The target is a HicB-like antitoxin from a bacterial toxin-antitoxin system, possibly a single domain of the full protein. The site spans a set of strands, the loops beside them and a helical face, and it mixes hydrophobic side chains with acidic ones.

Target sequence: MRYTIIIEHGPENFSAYAPDFPGCVAAANTERETLALMKEALEMHIEDMRERGEPIPQPSEIREVEVAA

The binder is a nanobody, numbered sequentially along its chain rather than by an antibody scheme. Starting sequence: QVQLQESGGGLVQAGGSLRLSCAAAGRTDDIGQMGWFRQAPGKEREFVGTMMWRFDKPYYADSVKGRFIISRDNAKNTVYLQMNSLKPEDTAVYYCAAAVQEPGDPRVYLYWGQGTQVTVSS

Folding the sequences together gives this model.
């Protein structure tokens, strides 16, 4: 199953979160490391939710809108 | 809203060991990860490793895997970095960092300590 990750780029690092899993976050110094860490964090979150009998959220839909800049 | 205090830096000979500590204070309920970065002279800051706070599960950069051990004290909001088999290449300022996502705010906030110097002599 595929979930959306939001990447935030800082001066010397990256951080990430998942909109469908509040509190599941990661930070590292490259995008690739940050995504790898997020994958691990999500898998652990999902496993913990299953063990506790919590429903796994369906992935949010992503839409884009054009705005005047 | 999170304050971080590192301790334990110093001078050590190659092959030796050193343990760093980082204590978190303030609004610590929403820490998702807490861990370590380092910056050697003339280099960019580099990720060392982190503790996935909810799961007591560490994750390490390849350069330190097998040599460094991250642990935590649940009661004290403290993360530790045990550095073993130290090499001159490990010489750096080590920074504690906490990634926090508060309820109602989707953004991740990074909080940083002031850094502690680790020097490994050959």
């Amino acid at each position: 199953m595929r979930y959306t990750i939001i990447i935030e780029h800082g001066p010397e690092n990256f951080s990430a979160y998942a909109p469908d899993f509040p509190g599941c976050v990661a930070a590292a110094n490259t995008e690739r490391e940050t995504l790898a860490l997020m994958k691990e964090a999500l898998e652990m979150h999902i496993e913990d939710m299953r063990e506790r009998g919590e429903p796994i959220p369906q992935p949010s839909e992503i839409r884009e809108v054009e705005v005047a800049a | 809203q999170v304050q971080l205090q590192e301790s334990g830096g110093g001078l050590v000979q190659a092959g030796g060991s050193l343990r760093l500590s980082c204590a978190a204070a303030g609004r610590t309920d929403d820490i998702g990860q807490m861990g370590w970065f380092r910056q050697a002279p003339g280099k960019e800051r580099e990720f060392v490793g982190t503790m996935m706070w909810r799961f007591d599960k560490p994750y390490y950069a390849d350069s330190v895997k097998g040599r460094f051990i991250i642990s935590r004290d649940n009661a004290k909001n403290t993360v530790y970095l045990q550095m073993n088999s130290l090499k001159p290449e490990d010489t750096a300022v080590y920074y504690c960092a906490a990634a926090v996502q508060e309820p109602g705010d989707p953004r991740v906030y990074l909080y940083w300590g002031q850094g502690t110097q680790v020097t490994v002599s050959s």

All structures and outcomes here are computed, each effect coming from a comparison of predicted interfaces rather than from measurement. Each candidate adds binder mutations to the template, meaning the best design so far, and is judged against it. The first template is the starting nanobody, which the model cannot place on the target with confidence.

R54L+F55L+R107Y is disfavored by the calculation. It puts leucines at neighboring CDR2 positions and a tyrosine in CDR3, removing positive charge from both loops. The binding mode is uncertain before and after, so contacts cannot explain the result.

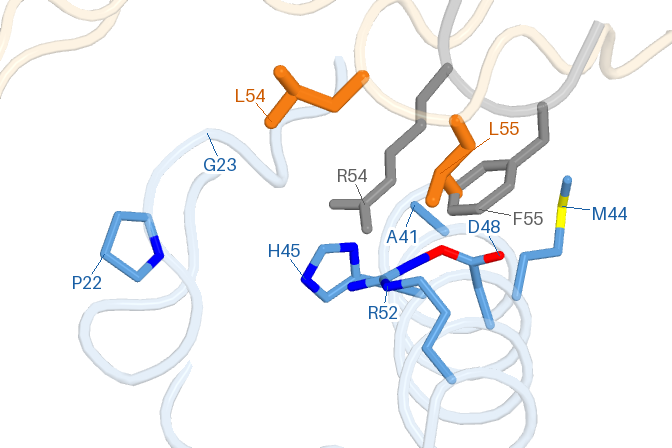
Binder mutations R54L and F55L near target M44, H45 and D48, with old side chains in gray, new ones in orange and target residues in blue. Each close-up shows one of several predicted models, with close polar atoms joined by dashes; only those that persist from model to model count as bonds in the text.

The calculation favors M52F+A99L+R107G, and a defined complex appears. In CDR2, F52 lies against target L37, E40, A41 and M44 on the helical face. In CDR3, L99 covers the target strand at V25, A26 and A27, while G107 only grazes target E8 and Y17. A rigid ring and a larger aliphatic side chain plausibly suit these mostly nonpolar patches, and losing the arginine may make room for the loop. The credit cannot be divided among them, and all three pass into the template.

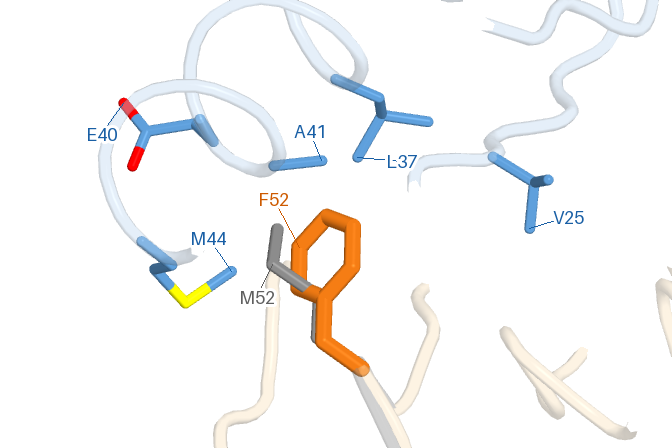
Binder mutation M52F with target V25, L37, E40, A41 and M44.

F55Y+K57R is disfavored. In the template's CDR2, F55 rests against target M44, H45 and D48, and K57 also leans on M44. Both mutations are conservative, keeping an aromatic ring and a positive charge, yet the model loses confidence in the complex. The old contacts give no clear reason.

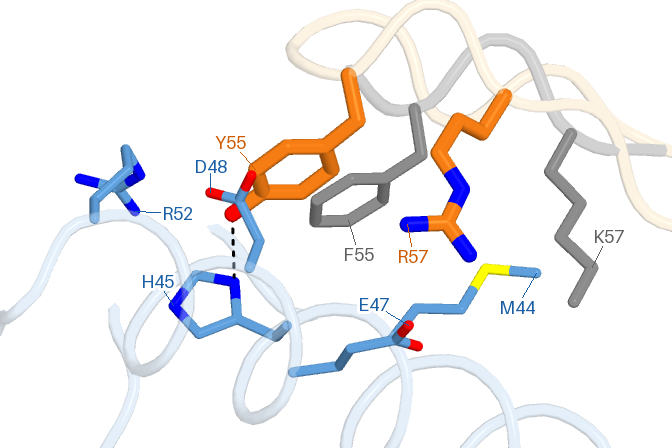
Binder mutations F55Y and K57R with target M44, H45, E47 and D48.

The calculation also disfavors F55Y+L110F. Here the added hydroxyl at 55 comes with a larger side chain in CDR3, where L110 meets target N13 and A27. No reliable placement remains, and the loss cannot be assigned to either mutation.

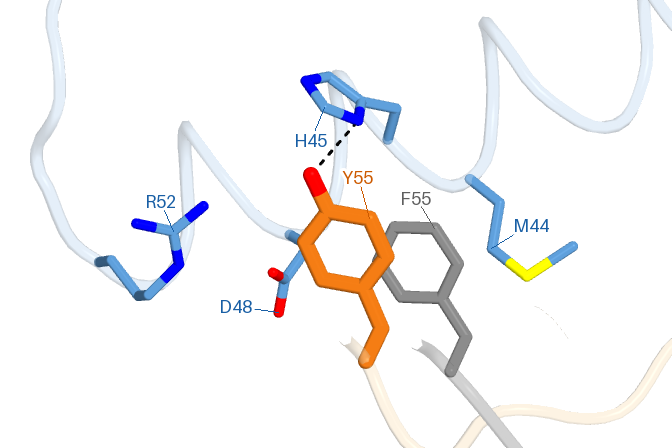
Binder mutation F55Y with target M44, H45 and D48.

Q101V+P106M+G107K, all in CDR3, is strongly disfavored. Template Q101 hydrogen-bonds to the backbone of target G23 and touches V25, the backbone of P106 hydrogen-bonds to target Y17, and G107 skims E8 and Y17. Valine cannot make the glutamine's bond, and replacing both a proline and a glycine probably changes the loop's shape. The candidate has no dependable binding mode.

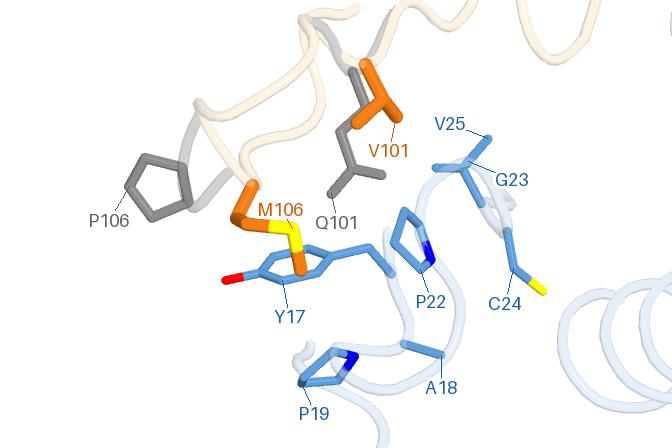
Binder mutations Q101V and P106M with target Y17, G23 and V25.

F55Y+K57R+V108G is strongly favored by the calculation. Y55 keeps the ring contacts with target M44 and H45 and adds a hydrogen bond to H45. R57 stays on M44 and forms a salt bridge with target E47. In CDR3, V108 had pressed against target Y17 and V25, whereas G108 only brushes E8 and S15. Elsewhere, binder framework R45 gains hydrogen bonds to target N29 and the E12 backbone, while some packing by binder Q33, R45 and F47 is lost.

The same CDR2 pair was disfavored on the same template without V108G, so the glycine makes the difference in this combination, despite giving up contacts of its own. It may let CDR3 settle in a way that allows the new polar bonds to form. All three mutations are carried forward.

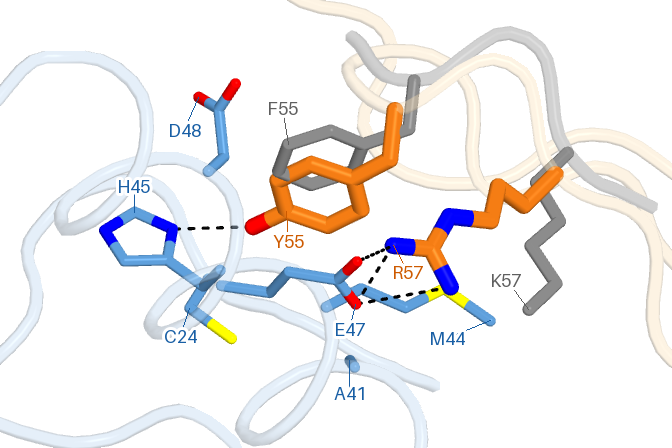
Binder mutations F55Y and K57R with target M44, H45, E47 and D48.

G32S+G108I+L110F is heavily disfavored, and the predicted complex becomes unreliable. In the template, G32 in CDR1 lies just within reach of target V25, G108 is near E8 and S15, and L110 sits against N13 and A27. Every mutation adds bulk. Isoleucine restores a branched side chain where valine was just removed, which makes it a reasonable suspect, though it is not tested alone.

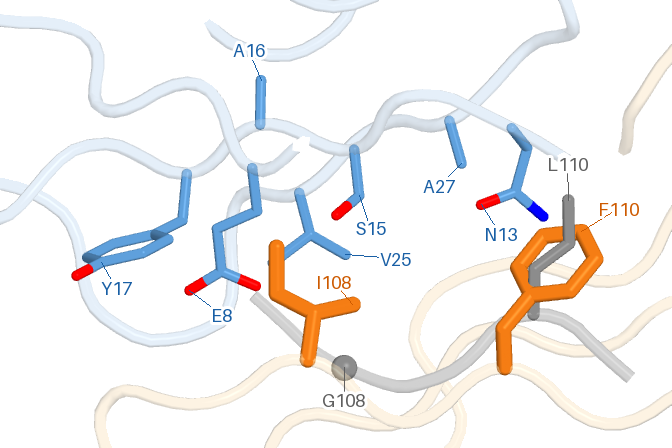
Binder mutations G108I and L110F with target E8, N13, S15, Y17 and A27.

The calculation goes strongly against R57Y+L99W+G107E. Tyrosine cannot keep the salt bridge from R57 to target E47, and tryptophan may be too large for the place L99 occupies along target V25 to A27. Glutamate at 107 would bring a negative charge near target E8. Any of these could explain why the model no longer settles on a pose.

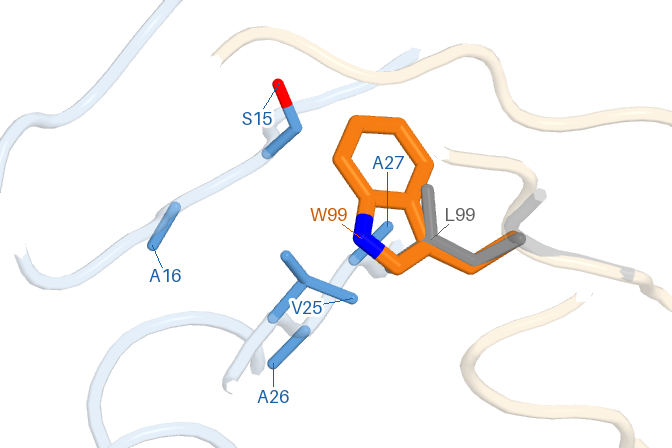
Binder mutation L99W with target V25, A26 and A27.

Y55P+Y59H+G108S is likewise disfavored by a wide margin, with no trustworthy placement. Proline removes the ring that meets target M44 and the hydrogen bond to H45, and it constrains the CDR2 backbone. Histidine offers less hydrophobic surface than Y59, which lies against target L37 and E40 from the same loop. Serine may also cost position 108 some of its backbone freedom.

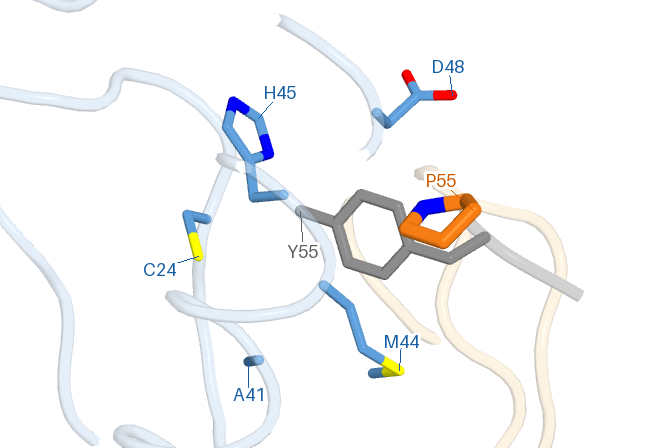
Binder mutation Y55P with target M44, H45 and D48.

For R57W+Y109D, the calculation is strongly unfavorable. W57 still touches target M44 and makes a hydrogen bond to E40, but the salt bridge to E47 is gone. In CDR3, Y109 had marginal contact with target P11, and D109 has no consistent partner. Binder R45 also loses its hydrogen bonds to target N29, and binder F52 loses contact with M44. Removing a positive charge and adding a negative one probably suits this acidic site poorly.

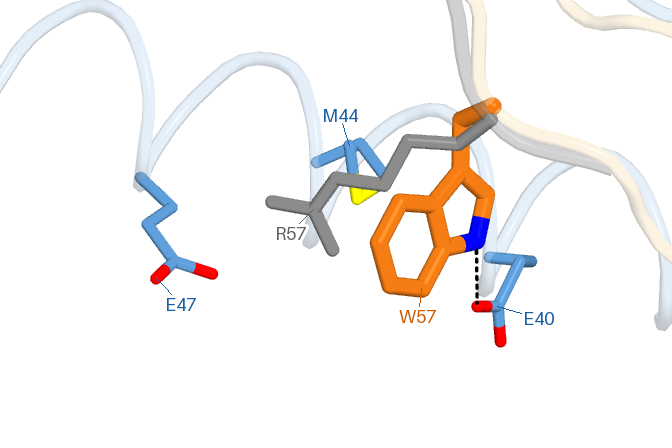
Binder mutation R57W with target E40, M44 and E47.

G32A+L110F is favored by the calculation. A32 remains in slight contact with target V25, and F110 meets N13 and A27 as leucine did, perhaps covering them more fully. The listed partners change only elsewhere: binder F47 gains target E33, Y55 reaches D48, and Q101 hydrogen-bonds to the G23 backbone. Binder R45 gives up its salt bridge to target E12 and hydrogen bonds to the E12 backbone and N29.

Both mutations join the template, with neither tested singly. L110F has already appeared in disfavored candidates, which shows that a mutation cannot be judged apart from those accompanying it.

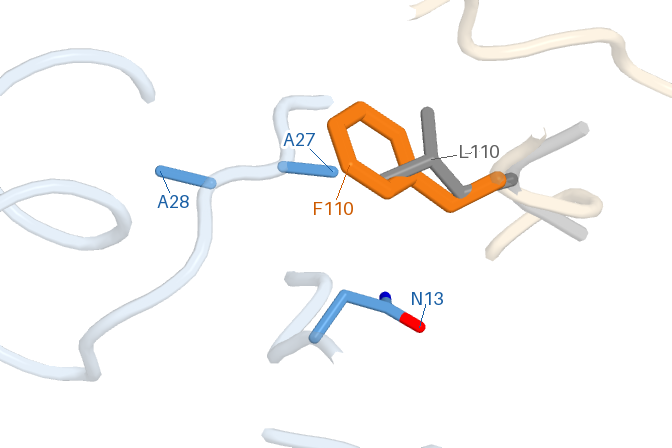
Binder mutation L110F with target N13, A27 and A28.

F52L+L99I+G107T is disfavored by a large margin, and the binding mode becomes uncertain. Leucine has less surface than F52 to spread across target L37, E40, A41 and M44. Isoleucine moves the branch of L99 closer to the backbone, which may spoil its fit along target V25 to A27. Threonine adds a side chain where G107 passes close to target E8, S15, Y17 and V25. Keeping hydrophobic residues at 52 and 99 is not enough here.

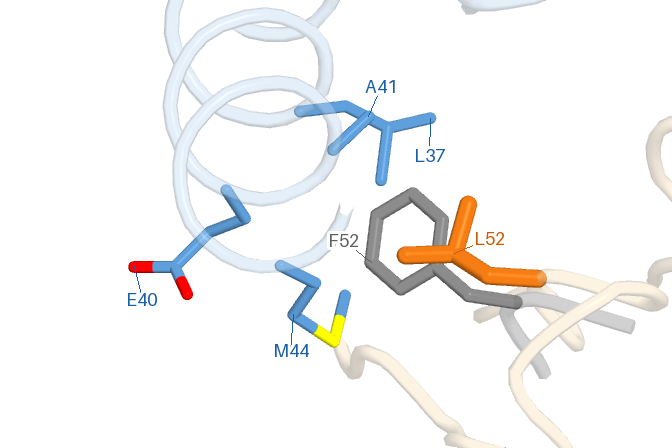
Binder mutation F52L with target L37, E40, A41 and M44.

The calculation strongly disfavors Y55F+P106G+F110Y. F55 lies against target M44, H45 and D48 but cannot make the tyrosine's hydrogen bond to H45. P106 had rested on target Y17, which G106 only grazes, while Y110 keeps the partners of F110. Binder Q101 loses its hold on target G23. A new salt bridge from binder R54 to target D48 and a backbone hydrogen bond from binder G107 to target E8 do not compensate, perhaps because CDR3 is now too flexible.

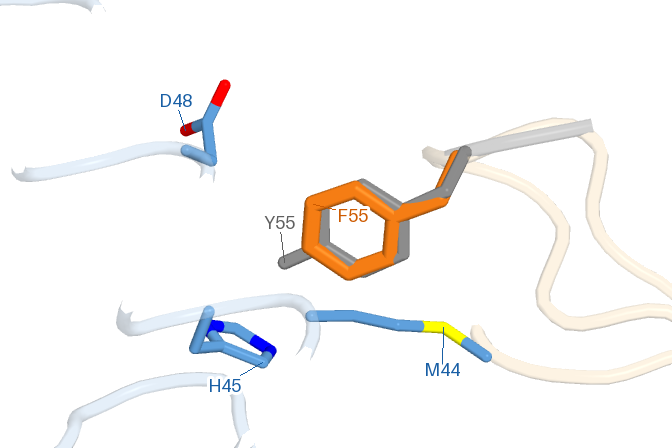
Binder mutation Y55F with target M44, H45 and D48.

Y55W+L99P+G107A fares far worse than the template in the calculation, and the model cannot position it reliably. Tryptophan replaces the hydroxyl that bonds to target H45 with a bulkier ring system. Proline shortens the side chain covering target V25 to A27 and may distort the base of CDR3. Even alanine could be crowded at 107, although that effect is not separated from the others.

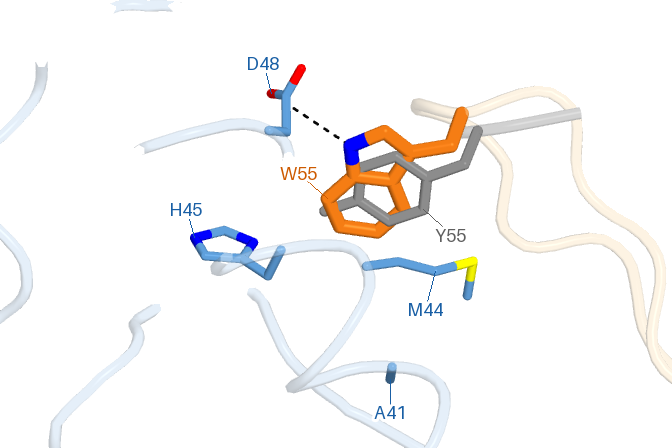
Binder mutation Y55W with target M44, H45 and D48.

T50V+P106L+F110H is strongly disfavored, although the mutated positions keep their partners. V50 in CDR2 skims target L37 as threonine did, L106 takes the proline's place against Y17, and H110 retains N13 and A27 while adding a hydrogen bond to N13. Binder R45 and F47 gain contacts with target N29 and E33, respectively, but Y55 loses D48 and Q101 loses its bond to G23. Lost proline rigidity or a more polar ring at 110 may matter, but the contacts do not explain so large a drop.

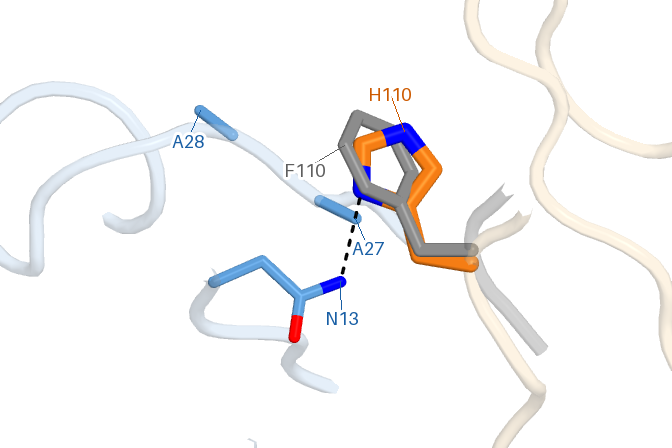
Binder mutation F110H with target N13, A27 and A28.

The calculation weighs heavily against F52L+Y55H+G107T. Both CDR2 side chains that flank target M44 become smaller, and histidine may not reach target H45 as the tyrosine hydroxyl does. The pose is again unresolved. F52L and G107T have now failed together with different partners, which casts suspicion on the pair without distinguishing between them.

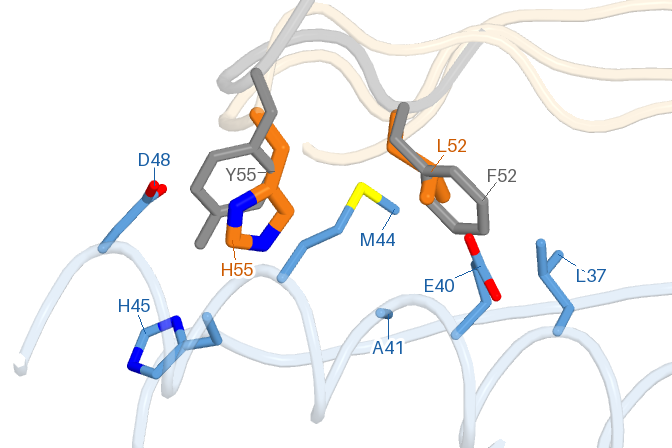
Binder mutations F52L and Y55H with target L37, E40, A41, M44, H45 and D48.

Y55F+D105N+F110M is disfavored. In CDR3, N105 removes the like-charge approach of D105 to target E8, and M110 keeps contact with N13 and A27. F55, however, again lacks the hydrogen bond to target H45. Binder Q33 shifts its hydrogen bond from the backbone of target A27 to that of V25 and gains contact with A26. Binder R45 bonds to the target E12 backbone, while framework W112 loses that bond and its contact with N29. Any benefit from relieving the repulsion appears to be outweighed.

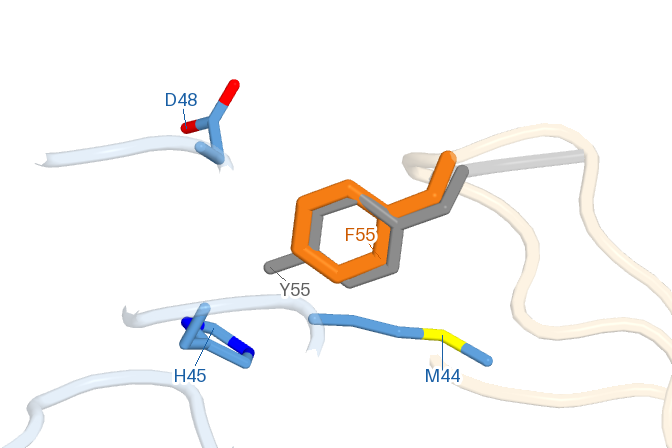
Binder mutation Y55F with target M44, H45 and D48.

The best design overall is the template carrying G32A+M52F+F55Y+K57R+A99L+R107G+V108G+L110F. The calculation strongly favors it over the start and predicts its interface with confidence. Final sequence: QVQLQESGGGLVQAGGSLRLSCAAAGRTDDIAQMGWFRQAPGKEREFVGTMFWRYDRPYYADSVKGRFIISRDNAKNTVYLQMNSLKPEDTAVYYCAALVQEPGDPGGYFYWGQGTQVTVSS

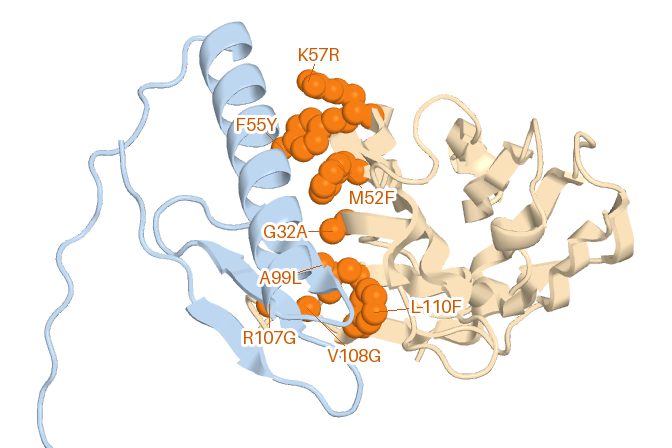
The whole final complex, with the target in pale blue, the binder in pale orange and side chains that differ from the start as orange spheres.

On the target's helical face, the predictions favor aromatic side chains from CDR2: F52 across target L37, A41 and M44, Y59 beside L37 and E40, and Y55 with a hydroxyl for H45. They also favor a positive charge at binder 57, where arginine pairs with target E47.

Along the strands, they favor leucine at binder 99 over target V25 to A27, glutamine at 101 for the G23 backbone, proline at 106 against Y17 and phenylalanine at 110 against N13 and A27. Glycines at 107 and 108 appear useful for the room and flexibility they leave, with the most direct evidence at 108. Binder Q33 bonds to the target A27 backbone, and framework F37, R45, F47 and W112 extend the interface over target E12, A28, N29, E33 and L37.

The predictions argue against shrinking the CDR2 aromatics, reshaping L99, replacing P106, filling in the CDR3 glycines or adding acidic residues near this acidic surface. Because every candidate combines mutations, these preferences hold most firmly as a set, and their benefit to binding remains a prediction.